Mutating a minibinder against a staphylococcal acetyltransferase

Target, a Staphylococcus acetyltransferase or one domain of it: MKQLTTKDKSLINQMAKIQESELAQAAKQPSPSAFKIALREEMIIHRLKYSRDMILCIAHEEQMAAFIWGHFDEATTSVTIEMIYVVETYRHQGIATKLKQQIEQWAISMGALSIQGTVDITNEAMQKLNEYLGYHTQKVIMTKSLQSKHEDKKE

Starting binder, 76 residues: SRSISRERLERLAELAMDEFGFTEDEQRRLREVFEEMVAAGEIDIDALFEKLADLKGDERFRELHEEMVEEMRERF

This is the structural model for those sequences.
Amino acid sequence: MKQLTTKDKSLINQMAKIQESELAQAAKQPSPSAFKIALREEMIIHRLKYSRDMILCIAHEEQMAAFIWGHFDEATTSVTIEMIYVVETYRHQGIATKLKQQIEQWAISMGALSIQGTVDITNEAMQKLNEYLGYHTQKVIMTKSLQSKHEDKKE
Amino acid sequence: SRSISRERLERLAELAMDEFGFTEDEQRRLREVFEEMVAAGEIDIDALFEKLADLKGDERFRELHEEMVEEMRERF
Repeated sequence: MKQLTTKDKSLINQMAKIQESELAQAAKQPSPSAFKIALREEMIIHRLKYSRDMILCIAHEEQMAAFIWGHFDEATTSVTIEMIYVVETYRHQGIATKLKQQIEQWAISMGALSIQGTVDITNEAMQKLNEYLGYHTQKVIMTKSLQSKHEDKKE
Repeated sequence: SRSISRERLERLAELAMDEFGFTEDEQRRLREVFEEMVAAGEIDIDALFEKLADLKGDERFRELHEEMVEEMRERF
């Protein structure tokens, strides 16, 4: 397990690709462009240089296996988990638990009063892991589709 | 603003021209504007986004910048 620095160019590129791919999938959009990936790299580099961020990763032979990204916000005295990701072939080995425990230790060292993250309702495994680690649901986002039923009936 | 090297900012500009289908005239104009930015010491991502939006007339560049701060979701 290592802390990413701005010198870790290959790992930052791999992280940027993973992050943009996950965002595109969640938005049901095509694969991310080279421009979006390059812009994400610059955001990661900027956060590592000028913000109170921690990115911990596990890599095997320079290939990203997993990472967690925490951001400390001084105004709220809290840490937000920006993302946690485990490559599929490395799942179910306790890696996510280890990463979350380490980022929580970092959050304590920063003086954070709380730590939070957003979890999709369909991600039951992460919800259960968070409950095991002592997280509680703070809020939910509820959505009503207004389009598909009316479109089907009128056409 | 976002501090960045000239070389990396130029790479972002070239990738943006590719993705958003800049014409040869638009590419030439952006390269002129880029040199003006460098000469003025405006070597940052926010300045680049403003110039891209101005040249292409496309609010997508401002929207893309805002999307970069979108909250992420936890995955395995």

The site was a mostly helical stretch of the target, from Ser33 to Tyr50. It offered hydrophobic surface at Phe35, Ala38, Leu39 and Met43, bordered by charged Arg40, Glu41, Glu42 and Arg47. All structures and outcomes here were computed, not measured. Each trial mutated the binder and was compared with the template, the best design up to that point.

Trial 1 was M68Y, in binder helix 4, where methionine touched target Leu39, Arg40 and Met43. The variant ranked better and became the template. Tyrosine stayed against Leu39 and Met43, while the pose shifted to bring binder Glu71 and Met72 onto Met43 too. The larger ring may have favored this seating of the helix.

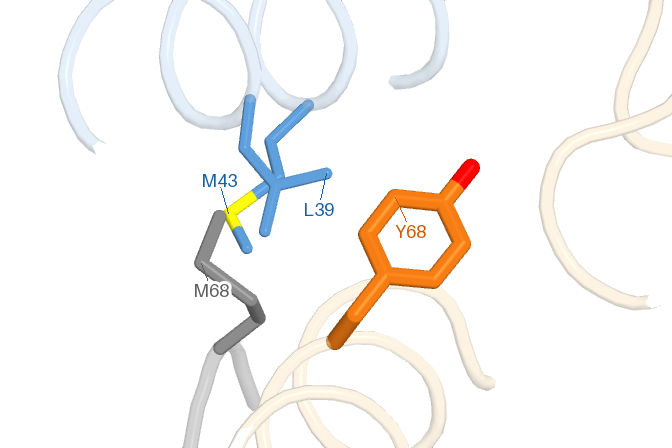
M68Y beside target Leu39 and Met43, with the old binder laid onto the new pose, the old side chain gray, the new one orange and target residues blue. The close-ups each come from a single predicted structure, whose polar contacts are dashed; the text follows the consensus of the predictions, so the two can differ.

Trial 2, R73K, changed a residue in the binder's tail that now had no steady target contact. Predicted binding was about the same, and the template stood. The pose moved, but lysine found no partner either, consistent with a neutral swap.

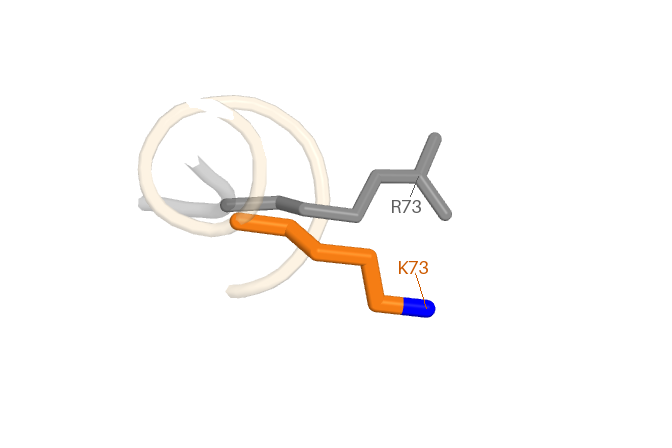
R73K, with no target residue near enough to draw.

Trial 3 was L15R + L64V + E71K. Both leucines touched target Phe35, Leu15 also met target Ala34, and the glutamate formed a salt bridge with target Arg40. The predicted loss was large, and the set was dropped. No reliable pose emerged. Disturbed hydrophobic packing and a positive charge facing Arg40 were both plausible causes.

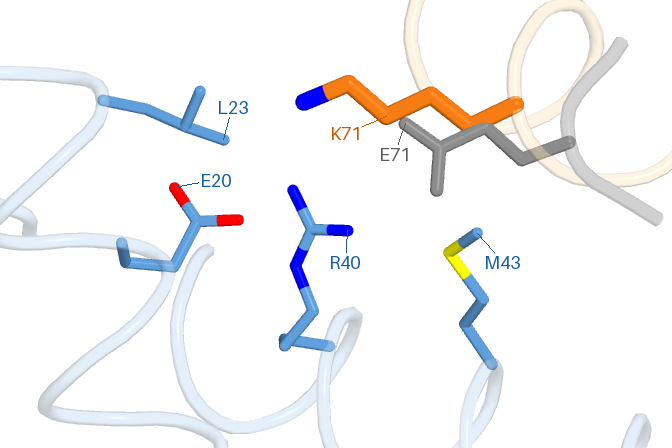
E71K among target Glu20, Leu23, Arg40 and Met43.

Trial 4, E19D, shortened a helix 1 side chain that hydrogen-bonded to target Ser33. Predicted affinity was higher, so the mutation was kept. Aspartate retained the bond and added contact with target Phe35, while distant binder Arg73 settled against target Arg47 and His71. A closer fit may have helped in this template, though the tail's rearrangement could also have contributed.

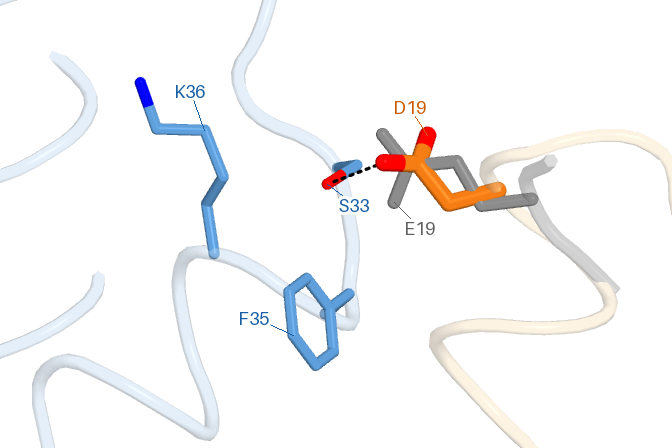
E19D with target Ser33, Phe35 and Lys36.

Trial 5 was R2K + L12I + M72Y + R73S. On the target, the first arginine grazed His46, the leucine touched Phe35 and Ala38, the methionine lay on Met43 and His46, and the second arginine paired with Glu82. The variant ranked far worse and was discarded. In a shifted pose, binder Ile12 traded target Ala38 for Glu42, and binder Tyr72 and Ser73 only skimmed the surface. Poorer packing probably contributed, but no single mutation could be blamed.

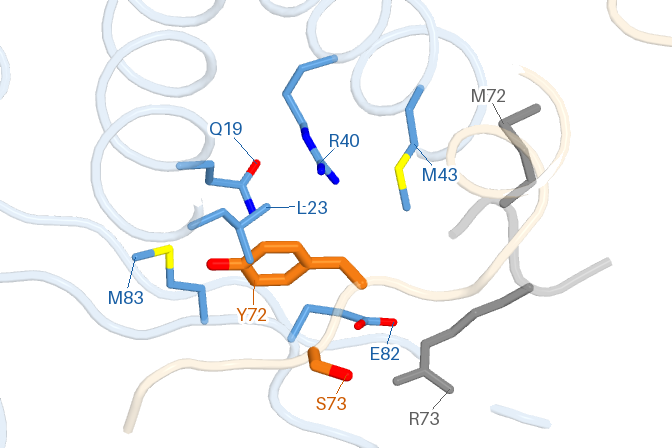
M72Y + R73S near target Leu23, Arg40, Met43 and Glu82, with the old binder laid onto the new pose.

Trial 6, F20M, replaced a helix 1 ring that lightly touched target Phe35. Predicted binding was weaker, so phenylalanine stayed. Methionine made no lasting target contact, suggesting that the ring helped enclose Phe35 or supported the binder residues around it.

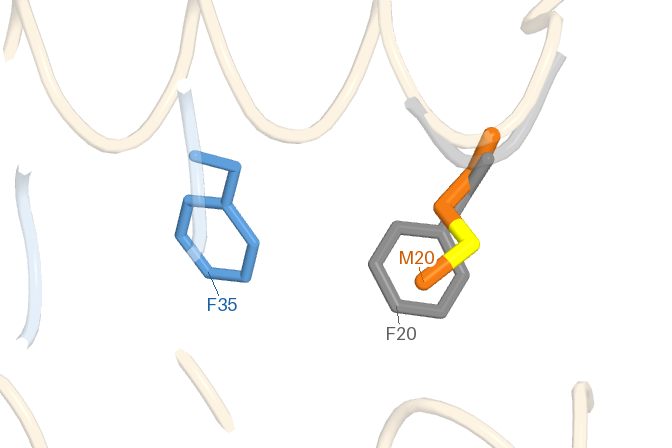
F20M beside target Phe35.

Trial 7 was A16G + F49L + Y68F. The alanine touched target Phe35, the phenylalanine target Phe35 and Leu39, and the tyrosine target Leu39 and Met43. By the model, this variant was far less likely to bind, and it was set aside. It could not be placed with confidence. Three smaller side chains may have thinned the hydrophobic face, and glycine may have loosened helix 1.

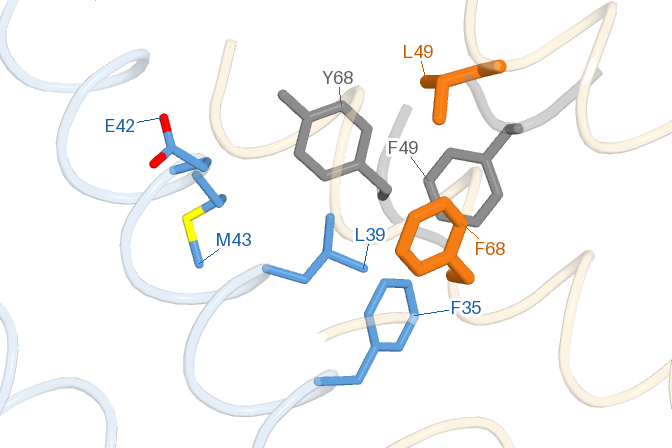
Y68F + F49L near target Phe35, Leu39, Glu42 and Met43, with the variant laid onto the earlier design's pose.

Trial 8 was D44T + M72I + R73K. The aspartate had no steady target partner, the methionine rested on target Met43 and His46, and the arginine met target Arg47, His71 and Glu82. A predicted gain carried all three into the template. Isoleucine kept methionine's partners, while threonine and lysine held no target contact. Since R73K alone had been neutral in an earlier template, the other two were likelier contributors, but the contacts did not settle it.

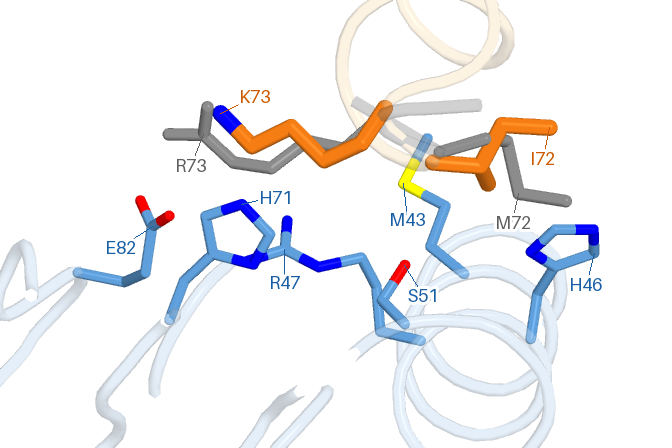
M72I + R73K with target Met43, His46, Arg47, His71 and Glu82.

Trial 9 tested R2K, near the binder's N-terminus, where arginine lay against target His46. The ranking hardly moved, and the mutation was not kept. Lysine reached target Tyr50 as well as His46, an addition apparently worth little.

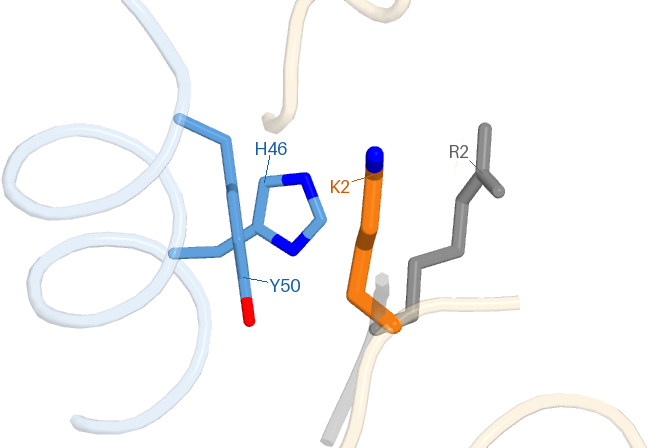
R2K beside target His46 and Tyr50.

Trial 10 was L12I + D19R + L64V + K73R. Both leucines touched target Phe35, and the lysine had no steady partner. The aspartate now hydrogen-bonded to target Ser33 and the backbone of Ala34 and Phe35. Predicted affinity was far lower, leaving the template unchanged. There was no dependable pose to inspect. Backbone amides at the start of a helix suit a carboxylate much better than arginine, making D19R a suspect, though the leucine replacements could also have hurt.

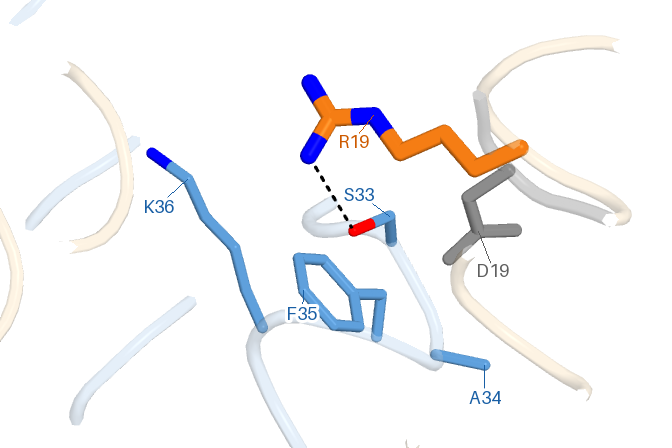
D19R with target Ser33, Ala34, Phe35 and Lys36.

Trial 11, E71D, shortened a residue that paired with target Arg40, touched Met43 and made a backbone hydrogen bond to Arg47. It ranked worse, so glutamate stayed. Aspartate kept the first two contacts but lost the hydrogen bond. The longer side chain perhaps let helix 4 satisfy all three at once.

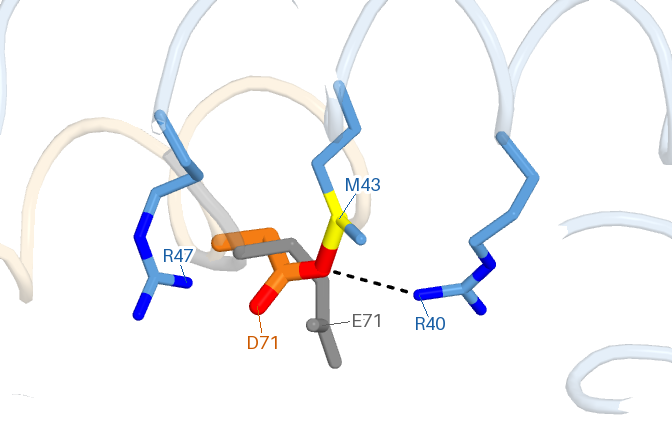
E71D among target Arg40, Met43 and Arg47.

Trial 12 was R2K + I43L + A53L + E70R. Of the old residues, only the arginine steadily touched the target, at His46. Predicted binding was stronger, and all four were carried forward. Lysine again added target Tyr50, while the other three stayed off the interface. Elsewhere, binder Arg8 gained target Ile45 and binder Ile4 eased away from target Glu42. With R2K neutral alone, the benefit may have come indirectly, through the binder's own packing or charge.

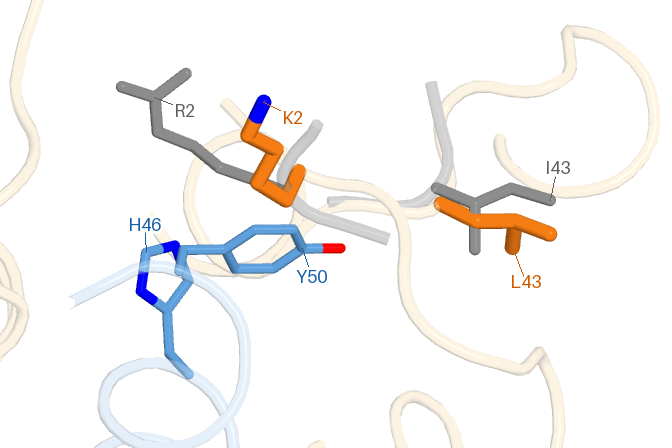
R2K + I43L, with target His46 and Tyr50.

Trial 13, D19E, restored the starting residue where aspartate bonded to target Ser33 and the neighboring backbone. Predicted affinity was essentially unchanged, and the template kept aspartate. Glutamate held Ser33 but lost the backbone bonds and the contact with target Phe35. Those extras seemed dispensable here, so aspartate's earlier advantage probably depended on the surrounding sequence.

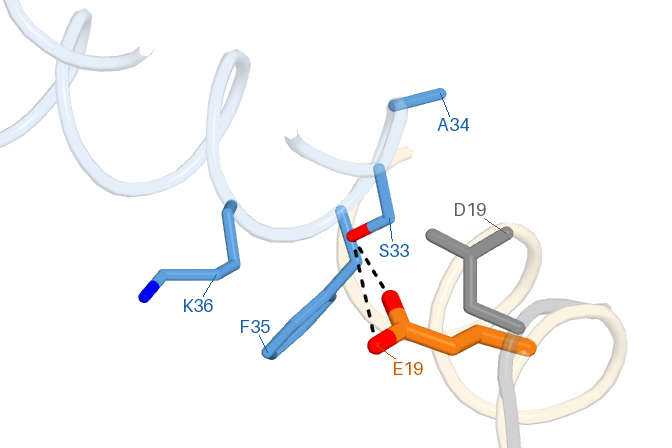
D19E with target Ser33, Ala34, Phe35 and Lys36.

Trial 14 was I72T, where isoleucine sat against target Met43 and His46. The variant ranked about level and was not adopted. Threonine kept both partners and added a backbone hydrogen bond to His46, while binder Glu71 switched its salt bridge from target Arg40 to Arg47. A smaller branched side chain appeared sufficient.

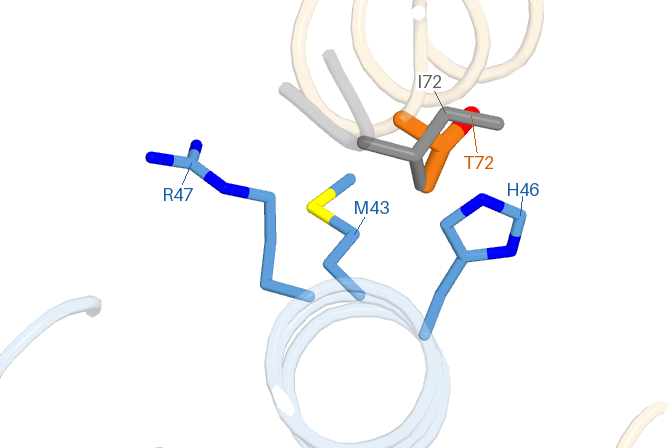
I72T beside target Met43, His46 and Arg47.

Trial 15 was D19N + I45R + F49I. The aspartate bonded around target Ser33, while in helix 3 the isoleucine touched target Glu42 and the phenylalanine target Phe35 and Leu39. A large predicted loss ruled the set out. The pose was too uncertain to read. Removing a carboxylate, adding a charge beside the hydrophobic face or losing the ring could each have mattered.

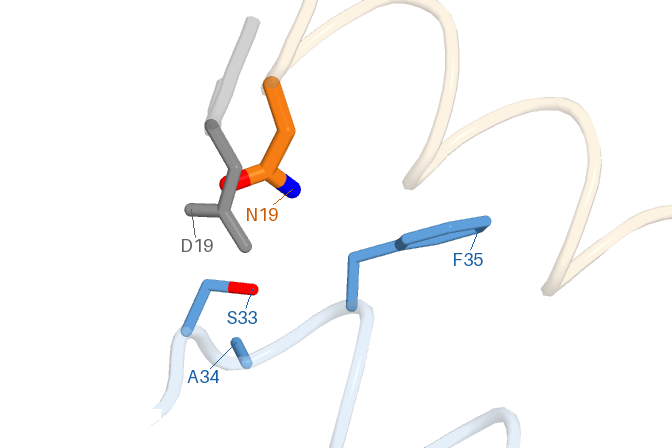
D19N with target Ser33, Ala34 and Phe35.

Trial 16 was I4Y + I45R + I72L. Binder Ile4 brushed target Glu42, binder Ile45 rested on it, and binder Ile72 touched target Met43 and His46. Predicted binding was far weaker, and the template stood. Tyrosine hydrogen-bonded to His46 and leucine kept both partners, but arginine made no steady contact despite the nearby acid. Binder Asp19 also lost its bonds to the target backbone. I45R, shared with trial 15, may have disturbed the binder's packing, but it was never tested alone.

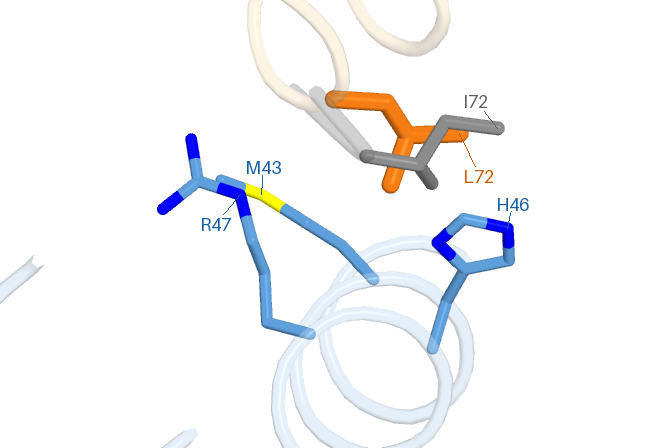
I72L beside target Met43, His46 and Arg47.

The best design was the template from trial 12, which ranked far better than the start and had a confidently predicted interface. It carried R2K + E19D + I43L + D44T + A53L + M68Y + E70R + M72I + R73K.

Final binder: SKSISRERLERLAELAMDDFGFTEDEQRRLREVFEEMVAAGELTIDALFEKLLDLKGDERFRELHEEYVREIKERF

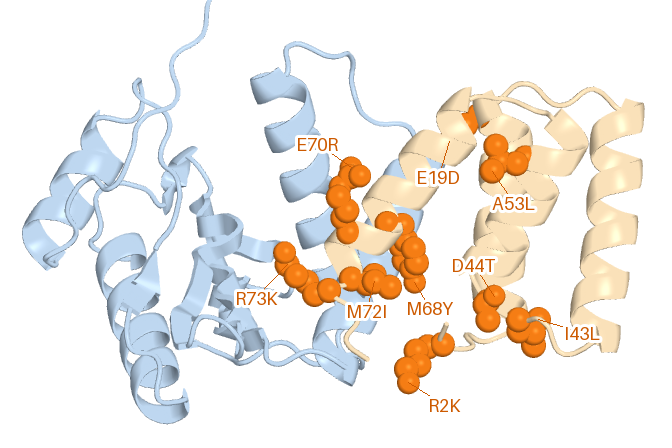
The whole final complex, with the target pale blue, the binder pale orange and side chains that differ from the start as orange spheres.

The predictions favored a hydrophobic face around target Phe35 and Leu39, built from binder Leu12, Leu15, Ala16, Phe20, Phe49 and Leu64, with Tyr68 extending it to target Met43. Single mutations favored an aromatic ring over methionine at binder positions 20 and 68, and glutamate over aspartate at 71, facing target Arg40. Either acid ultimately served at position 19, beside target Ser33, as did isoleucine or threonine at 72. Binder Arg8 and Arg11 paired with target Glu42 and Glu41 but went untested. The combinations to avoid, by the model, were those that trimmed or reshaped the hydrophobic face or put positive charge at binder positions 15, 19, 45 or 71, although the individual costs remained unresolved.